# Side-chain swaps in a minibinder against a C40 family peptidase

The target was a C40 family peptidase from Arthrobacter.

Target sequence: MAAAVSYARARVGAPYFYQWGGNGPRGYDCSGLVQQAFASGGISLPRTASAQFYAAQSHVPLSQAQFGDLVFWGEGAGIWHVAIYVGNNTVVNALNPSQGILEVNLANMSGMGALNPLAARF

Starting minibinder sequence: DEEEEELIEEFSEEFEEYFSEETVKEIVMTLRENFKGATVEEVLEAFREAVEFLLSKGLTFSKTASGSVFQAAVWDQISYYLEKQGFKFVQ

Predicted structure:
């Protein structure tokens, strides 16, 4: 968990950026950043956000999310965003081309649509 | 080629509220690089399905800077649909 968060935090801001289909070394999409962050801690995740949700060993209520858990947007038929929880209602993620890779409080992400009620724990 | 470019232009006109033609081209080219074997038609069908799905979930948006939230979500949803159809994401 600490290695994954450390990796993702090291990608916040320049010279790192959001990139369609990116999984490094400098451009990442949301699930590509998560995949590489977890790989740095020895955990192999599948490539897409939906696959990452279903690959988890445990799912917990979002209200019980802990440092290093994955937080998702979307439901059932498709999950359209994933982020790494870092505590204090805050996530680190590759969000979009305009905002890049950043830490953001979940309260400031209402524009992303529905939060999944379950976090994923590895 | 010219036939593929016409398909992209037609798609771009249909969804001009959400994407510029340049953005549509960038997404399509990236999807074809990451999902070997997918044709432009297959990519655009998945793209249309992703847009319609996300609009049904209330993610609507202009093509300004705030529109890039919707566009990023569409990117993720297209990739999901292509994997469900059996295409492999190449890293």
């Amino acid at each position: 968990m600490a290695a994954a968060v450390s990796y993702a935090r090291a990608r916040v801001g320049a010279p790192y950026f959001y990139q369609w289909g990116g999984n490094g070394p400098r451009g990442y999409d949301c699930s590509g950043l998560v995949q590489q962050a977890f790989a740095s801690g020895g955990i192999s995740l599948p490539r897409t956000a939906s696959a990452q949700f279903y690959a988890a060993q445990s799912h917990v209520p979002l209200s019980q999310a802990q440092f290093g858990d994955l937080v998702f947007w979307g439901e059932g038929a498709g999950i359209w965003h994933v982020a790494i929880y870092v505590g204090n209602n805050t996530v680190v993620n590759a969000l979009n081309p305009s905002q890049g890779i950043l830490e953001v409080n979940l309260a400031n992400m209402s524009g992303m649509g529905a939060l999944n009620p379950l976090a994923a724990r590895f | 080629d010219e036939e593929e470019e016409e398909l992209i232009e037609e798609f771009s006109e249909e969804f001009e509220e959400y994407f510029s033609e340049e953005t549509v081209k960038e997404i399509v080219m990236t999807l074809r690089e990451n999902f070997k074997g997918a044709t432009v038609e297959e990519v655009l069908e998945a793209f249309r399905e992703a847009v319609e799905f996300l609009l049904s979930k209330g993610l609507t948006f202009s093509k300004t800077a705030s529109g890039s939230v919707f566009q990023a979500a569409v990117w993720d949803q297209i990739s999901y649909y292509l994997e469900k159809q059996g295409f492999k994401f190449v890293q």

All structures and binding effects described here were computed, and none was measured.

1. According to the structural model, the swaps S68Q and Q71L greatly decreased binding to the target. In the binder's fourth helix, S68 had rested against target N96 and hydrogen-bonded to S98, while Q71 had grazed target W20. The variant could not be placed reliably, so its contacts offered no explanation and neither swap could be singled out. The starting sequence remained the working design.

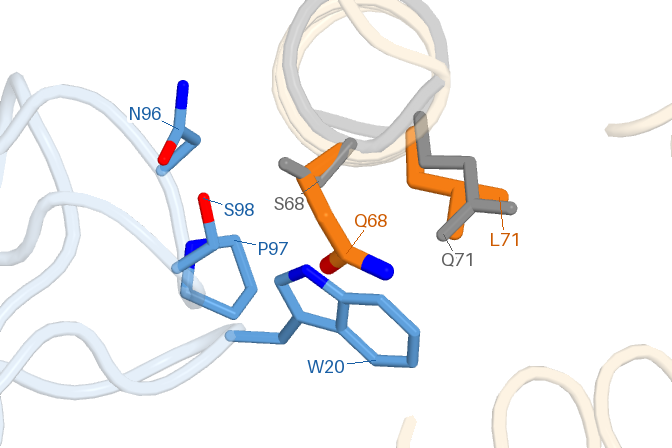
S68Q and Q71L near target W20, N96, P97 and S98, with old side chains in gray, new ones in orange and target residues in blue. Dashes in these pictures mark polar contacts in a single prediction; some don't hold up in repeat predictions, and the text doesn't count them.

2. Grafting A72N and Q77L onto the working design loosened its predicted grip, and the pair was dropped. In helix 4, N72 added hydrogen bonds to target Y18 and W20, and L77 settled against target G78. However, binder T30 lost target W20, and binder F53 and K57 lost target W80. A residue larger than alanine at position 72 may have disturbed the fit around both tryptophans.

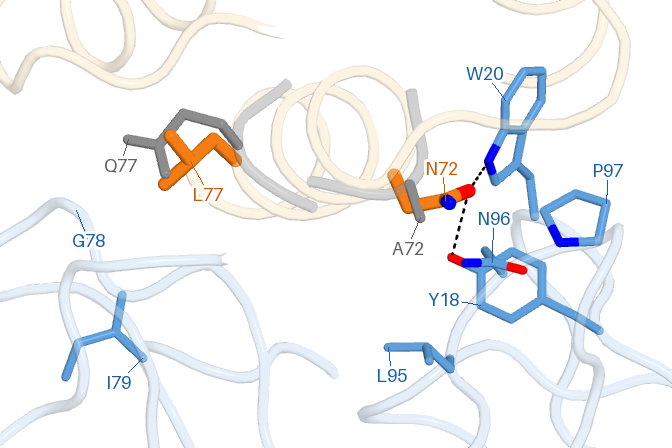
A72N and Q77L with target Y18, W20, G78 and N96.

3. Introducing W75N and Y80T into helix 4 decreased the computed affinity, and neither was kept. W75 had lain against target W20, G21 and D29. Asparagine preserved the W20 contact and the hydrogen bond to D29, and bonded to the G21 backbone, but offered much less surface. T80 scarcely reached target S50 and A77, which tyrosine had covered. Polar contacts apparently could not make up for the lost aromatic bulk.

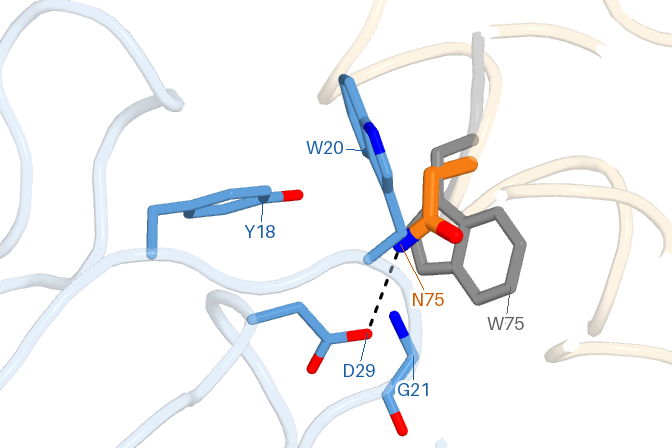
W75N with target Y18, W20, G21 and D29.

4. Predicted binding after V69T and Q77L was stronger, and both helix 4 swaps entered the working design. Threonine, similar to valine in shape, kept the contact with target M112 and added a hydrogen bond to N96. L77 laid a nonpolar side chain against target G78 and W80, which glutamine had only brushed. The credit could not be divided, although the presence of Q77L here suggested that A72N had been the liability in step 2.

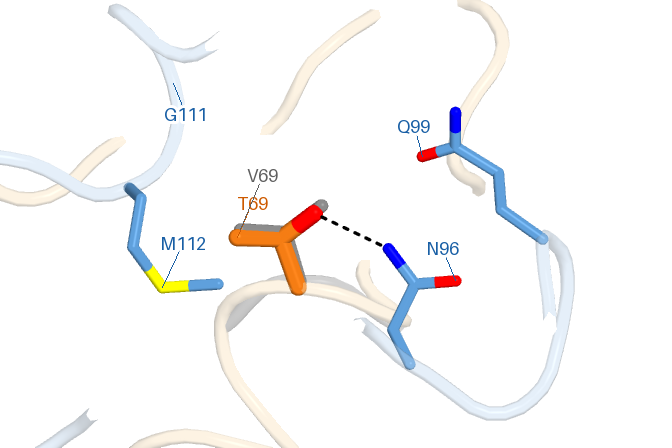
V69T with target N96, Q99, G111 and M112.

5. Relative to the working design, F53I and D76R greatly weakened the modelled association and were discarded. In helix 3, I53 gave up phenylalanine's contacts with target G78 and W80. In helix 4, R76 formed a salt bridge with target D29, but lost aspartate's hydrogen bond to the target A49 backbone and brought positive charge close to target R47. Repulsion, lost packing or both could have outweighed the new ion pair.

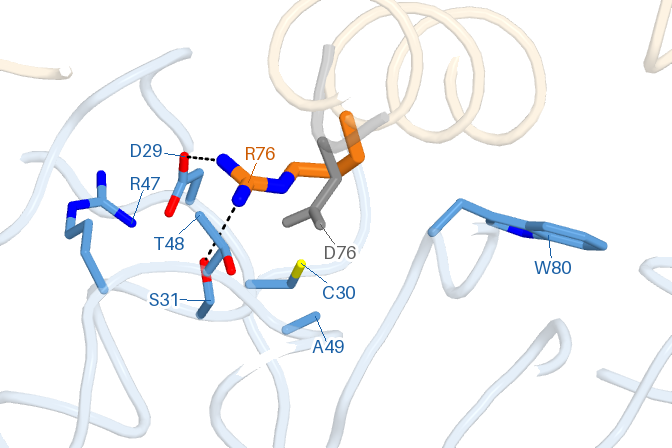
D76R with target D29, S31, R47, A49 and W80.

6. In the structural model, E26F and A73I decreased binding, so the working design stood. F26, in helix 2, lay against target W20 as glutamate had. I73, in helix 4, kept target W80 and reached M112, but binder T69 lost M112 and binder W75 no longer packed against target D29. The branched isoleucine may have crowded its neighbours, although its effect was not separated from that of E26F.

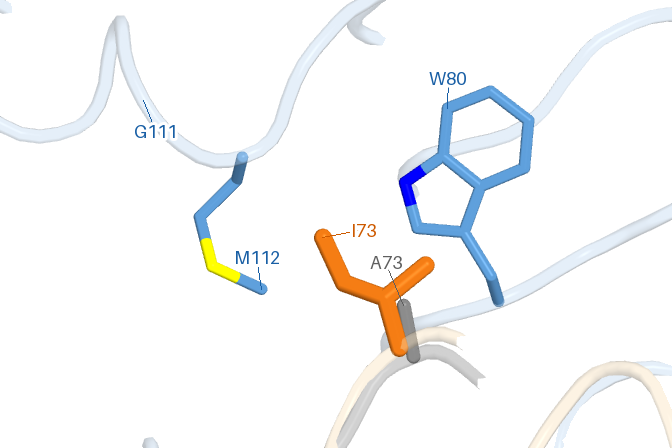
A73I with target W80, G111 and M112.

7. Adding L54V and A73W to the working design loosened its predicted hold, and both were set aside. The shorter V54 in helix 3 still met target W80, while W73 spread across target W80, H81 and M112. These contacts did not explain the decline. Together with step 6, the result hinted that position 73 had little spare room, though neither enlargement was tested alone.

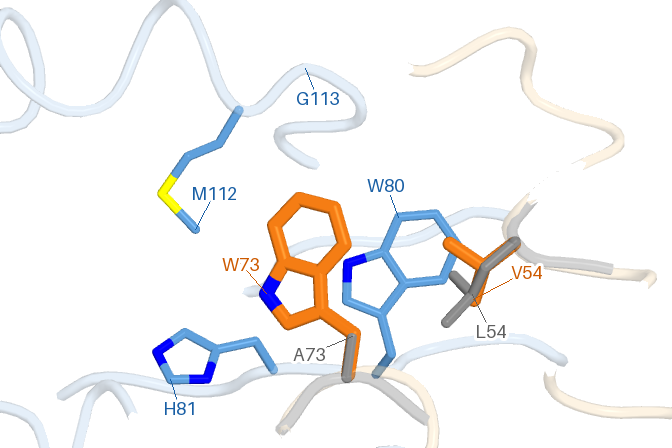
A73W and L54V with target W80, H81, M112 and G113.

8. Introducing S68D and Y80F into helix 4 left the expected affinity essentially unchanged, and they were not adopted. Aspartate reproduced serine's hydrogen bonding to target S98, stayed against N96 and also touched P97. F80 remained on target S50 while exchanging T48 for A77. A short polar residue at 68 and an aromatic ring at 80 therefore seemed sufficient, with or without the tyrosine hydroxyl.

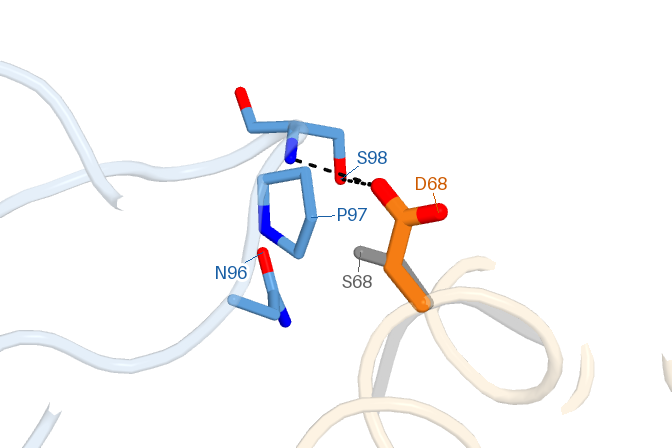
S68D with target N96, P97 and S98.

9. Modelled binding after T23F and L59F was stronger, and both were carried forward. T23, in helix 2, had made no lasting contact, whereas F23 reached target W20. In the loop after helix 3, L59 had met only target G113, and F59 added W80 and M112. Covering the target's tryptophans with aromatic rings plausibly supplied the gain, though either swap might have dominated. It came even as binder D76 lost its hydrogen bonds to target S31 and A49.

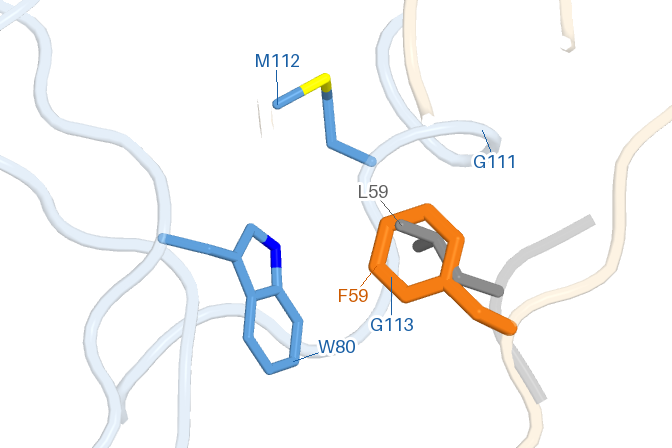
L59F with target W80, G111, M112 and G113.

10. Compared with the working design, A72F and E83R sharply weakened the predicted association and were rejected. In helix 4, A72 had sat against target N96, and E83 had hydrogen-bonded to target T48. No dependable bound arrangement emerged, so the cause remained uncertain. A ring at 72 may have been too large, in keeping with step 2, or the charge reversal at 83 may have been unfavorable near target R47.

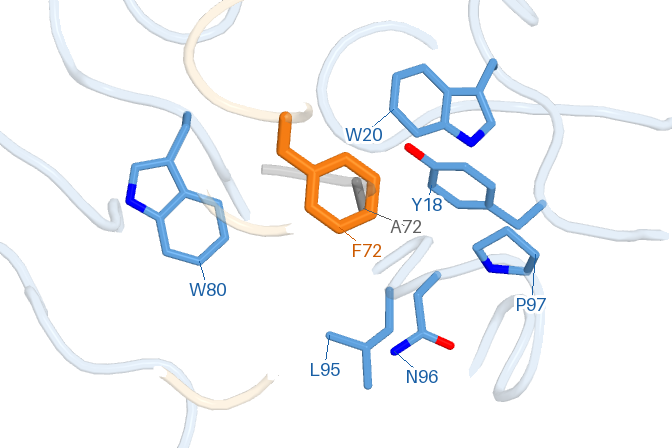
A72F with target Y18, W20, W80 and N96.

11. According to the model, E26S and I27A greatly decreased binding, and neither was retained. Both helix 2 residues had pressed against target W20, with E26 also hydrogen-bonding to it. S26 made no stable contact, and A27 only skimmed the ring. Shortening the two side chains together probably uncovered much of this tryptophan. Farther away, binder F59 lost target G113 and binder F89 lost target T48.

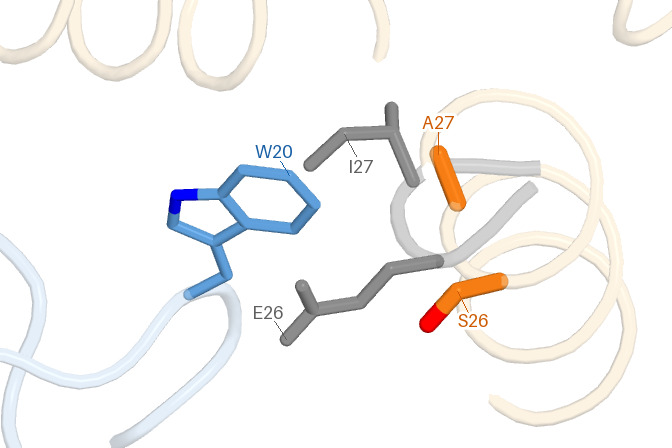
I27A and E26S with target W20.

12. Grafting Q91G onto the working design loosened its computed grip, so glutamine stayed. At the binder's C-terminus, Q91 had rested on target N23 and R47 and hydrogen-bonded to both, as well as to the G21 backbone. Glycine still bonded to N23 and R47 through its own backbone, but the packing and the G21 bond disappeared. This single swap suggested that the side chain itself contributed.

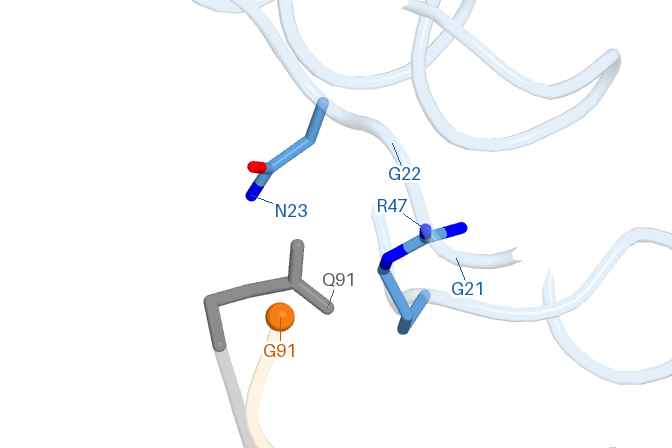
Q91G with target G21, G22, N23 and R47.

13. Introducing F89Y into the binder's C-terminal loop left its predicted affinity about the same, and the swap was not kept. Tyrosine stayed against target R47 and T48 and gained a hydrogen bond to R47, but lost the contact with G21. Binder D76 also recovered its bonds to target S31 and A49. Such bonds replace others made with water, which may explain the absence of a net gain.

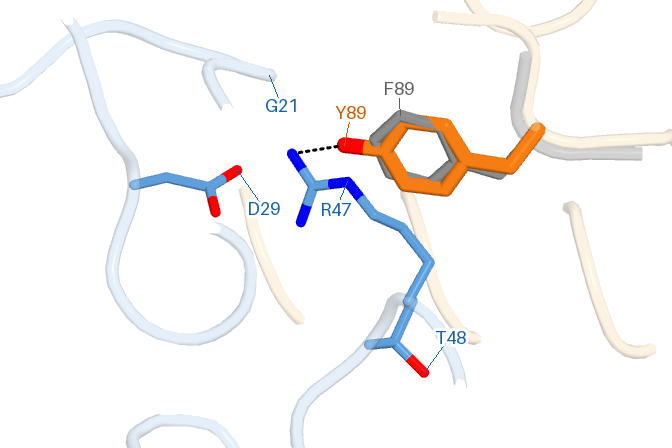
F89Y with target G21, D29, R47 and T48.

14. Binding after E26D and Q91K was predicted to be weaker, and the pair was dropped. Aspartate kept the charge at 26 but, being shorter, lost the hydrogen bond to target W20 and hardly touched it. K91 made only glancing contacts where glutamine had bonded to target G21, N23 and R47. Lysine's charged amine cannot accept hydrogen bonds as an amide can, and it probably suited R47 poorly. Either loss could have been responsible.

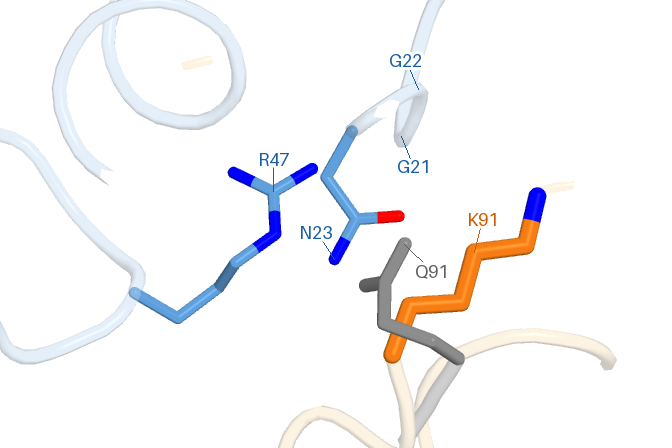
Q91K with target G21, G22, N23 and R47.

15. Relative to the working design, D76E strengthened the modelled association and was adopted. D76 had by then contacted only target W80. Longer by a methylene, glutamate kept that contact, fitted against target C30 and A49, and hydrogen-bonded to S31 and the A49 backbone. The gain belonged to this swap alone, and came despite the nearby negative charge of target D29. Since the arginine variant of step 5 had fared badly, the site appeared to reward extra reach in an acidic side chain.

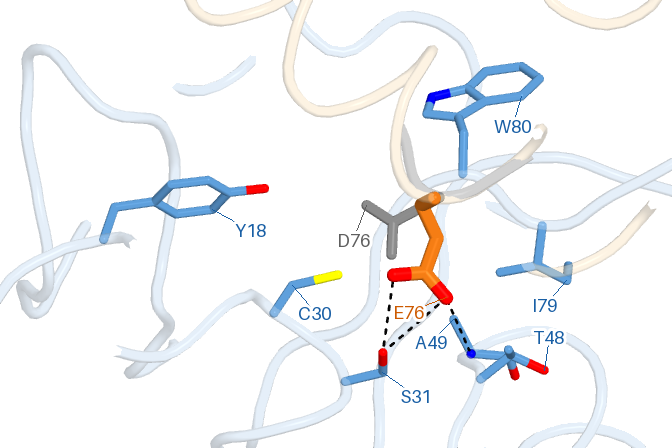
D76E with target C30, S31, A49 and W80.

16. The structural model indicated that I27N and L77F decreased binding, and neither was carried forward. N27 still touched target W20, but presented a polar amide where isoleucine had offered hydrocarbon. F77 kept target G78 and lost W80, while binder T30 and Q71 both came away from target W20. Poorer nonpolar coverage of one or both tryptophans was a likely cause.

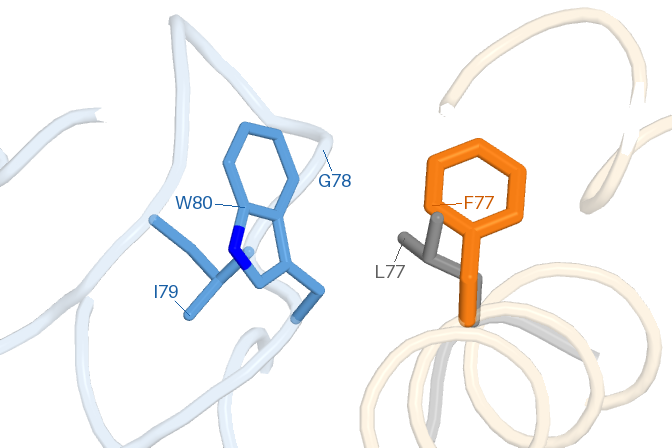
L77F with target G78, I79 and W80.

17. Grafting F89Y onto the working design, which now carried E76, left its predicted grip effectively unchanged. As in step 13, tyrosine traded the contact with target G21 for a hydrogen bond to R47. Elsewhere, binder F53 gained target G78 while binder T30 lost target W20. The exchanges again seemed to balance, and F89 was retained.

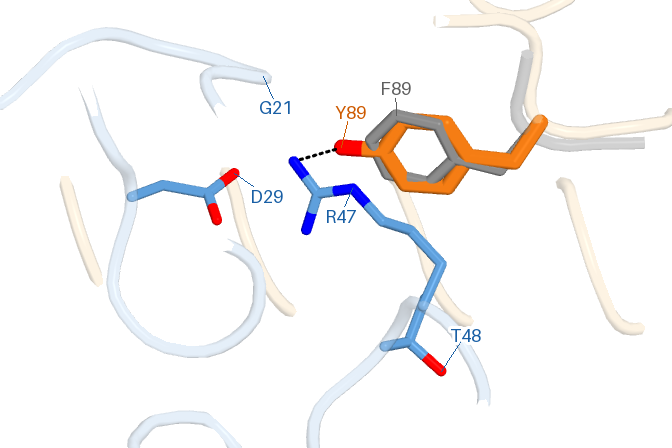
F89Y beside target G21, D29, R47 and T48.

18. Introducing S68D and Y81F left the computed affinity much as it had been, and the working design stood. D68 again preserved the hydrogen bonding to target S98 and added contact with P97, supporting the view that it could stand in for serine. Y81, in helix 4, had only grazed target A77, and F81 made no persistent contact, so there was probably little to lose there.

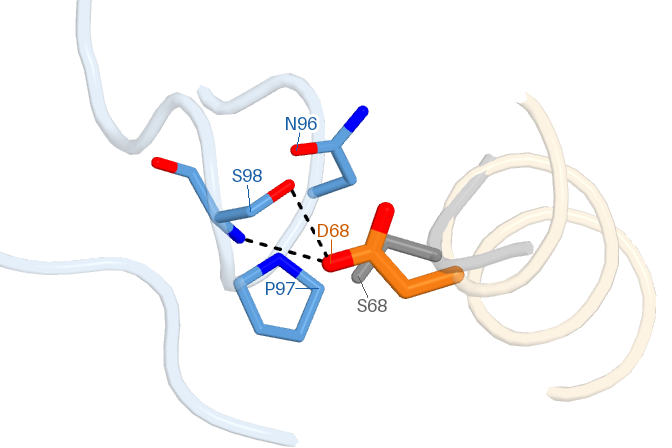
S68D beside target N96, P97 and S98.

19. Predicted binding after V40I and F89Y was about the same, and neither was adopted. Position 40, in helix 3, did not engage the target with either side chain. Y89 once more hydrogen-bonded to target R47 and gave up G21, consistent with the two aromatic residues being interchangeable at this site.

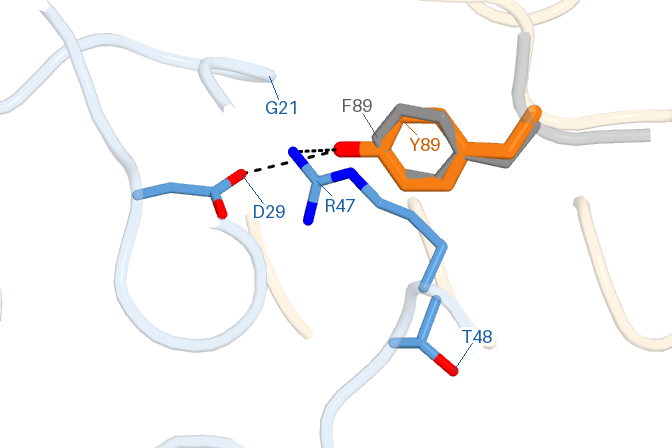
F89Y near target G21, D29, R47 and T48.

The best design overall was the one reached in step 15, carrying T23F, L59F, V69T, D76E and Q77L. It was predicted to bind far better than the starting design, and its interface was modelled with confidence.

Final sequence: DEEEEELIEEFSEEFEEYFSEEFVKEIVMTLRENFKGATVEEVLEAFREAVEFLLSKGFTFSKTASGSTFQAAVWELISYYLEKQGFKFVQ

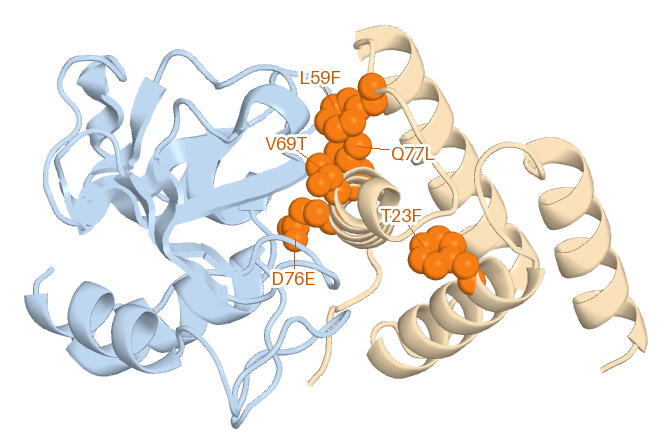
The whole final complex, with the target in pale blue, the binder in pale orange and the side chains that differ from the start as orange spheres.

Taken together, the predictions favored a binder that covered the target's W20 and W80. Target W20 was surrounded by binder F23, E26, I27, T30, Q71 and W75, and target W80 by binder F53, L54, K57, F59, A73, E76 and L77. The preferred designs had aromatic rings at binder positions 23, 53, 59, 75 and 80, aliphatic side chains at 27, 54 and 77, and the full length of glutamate at 26. Most of these preferences were inferred from paired swaps.

Among polar contacts, the clearest predicted preferences were for glutamate at 76, reaching target S31 and the A49 backbone, and glutamine at 91, engaging target G21, N23 and R47. The favored design also placed threonine at 69 beside target N96 and kept glutamate at 83 beside target T48. Serine or aspartate served at 68, and phenylalanine or tyrosine at 80 and 89.

The predictions disfavored variants that enlarged binder A72 or A73, shortened the side chains around target W20 or made them more polar, or placed positive charge at 76, 83 or 91, toward target R47. Extra hydrogen bonds or a salt bridge brought no dependable predicted benefit when existing packing was lost along the way.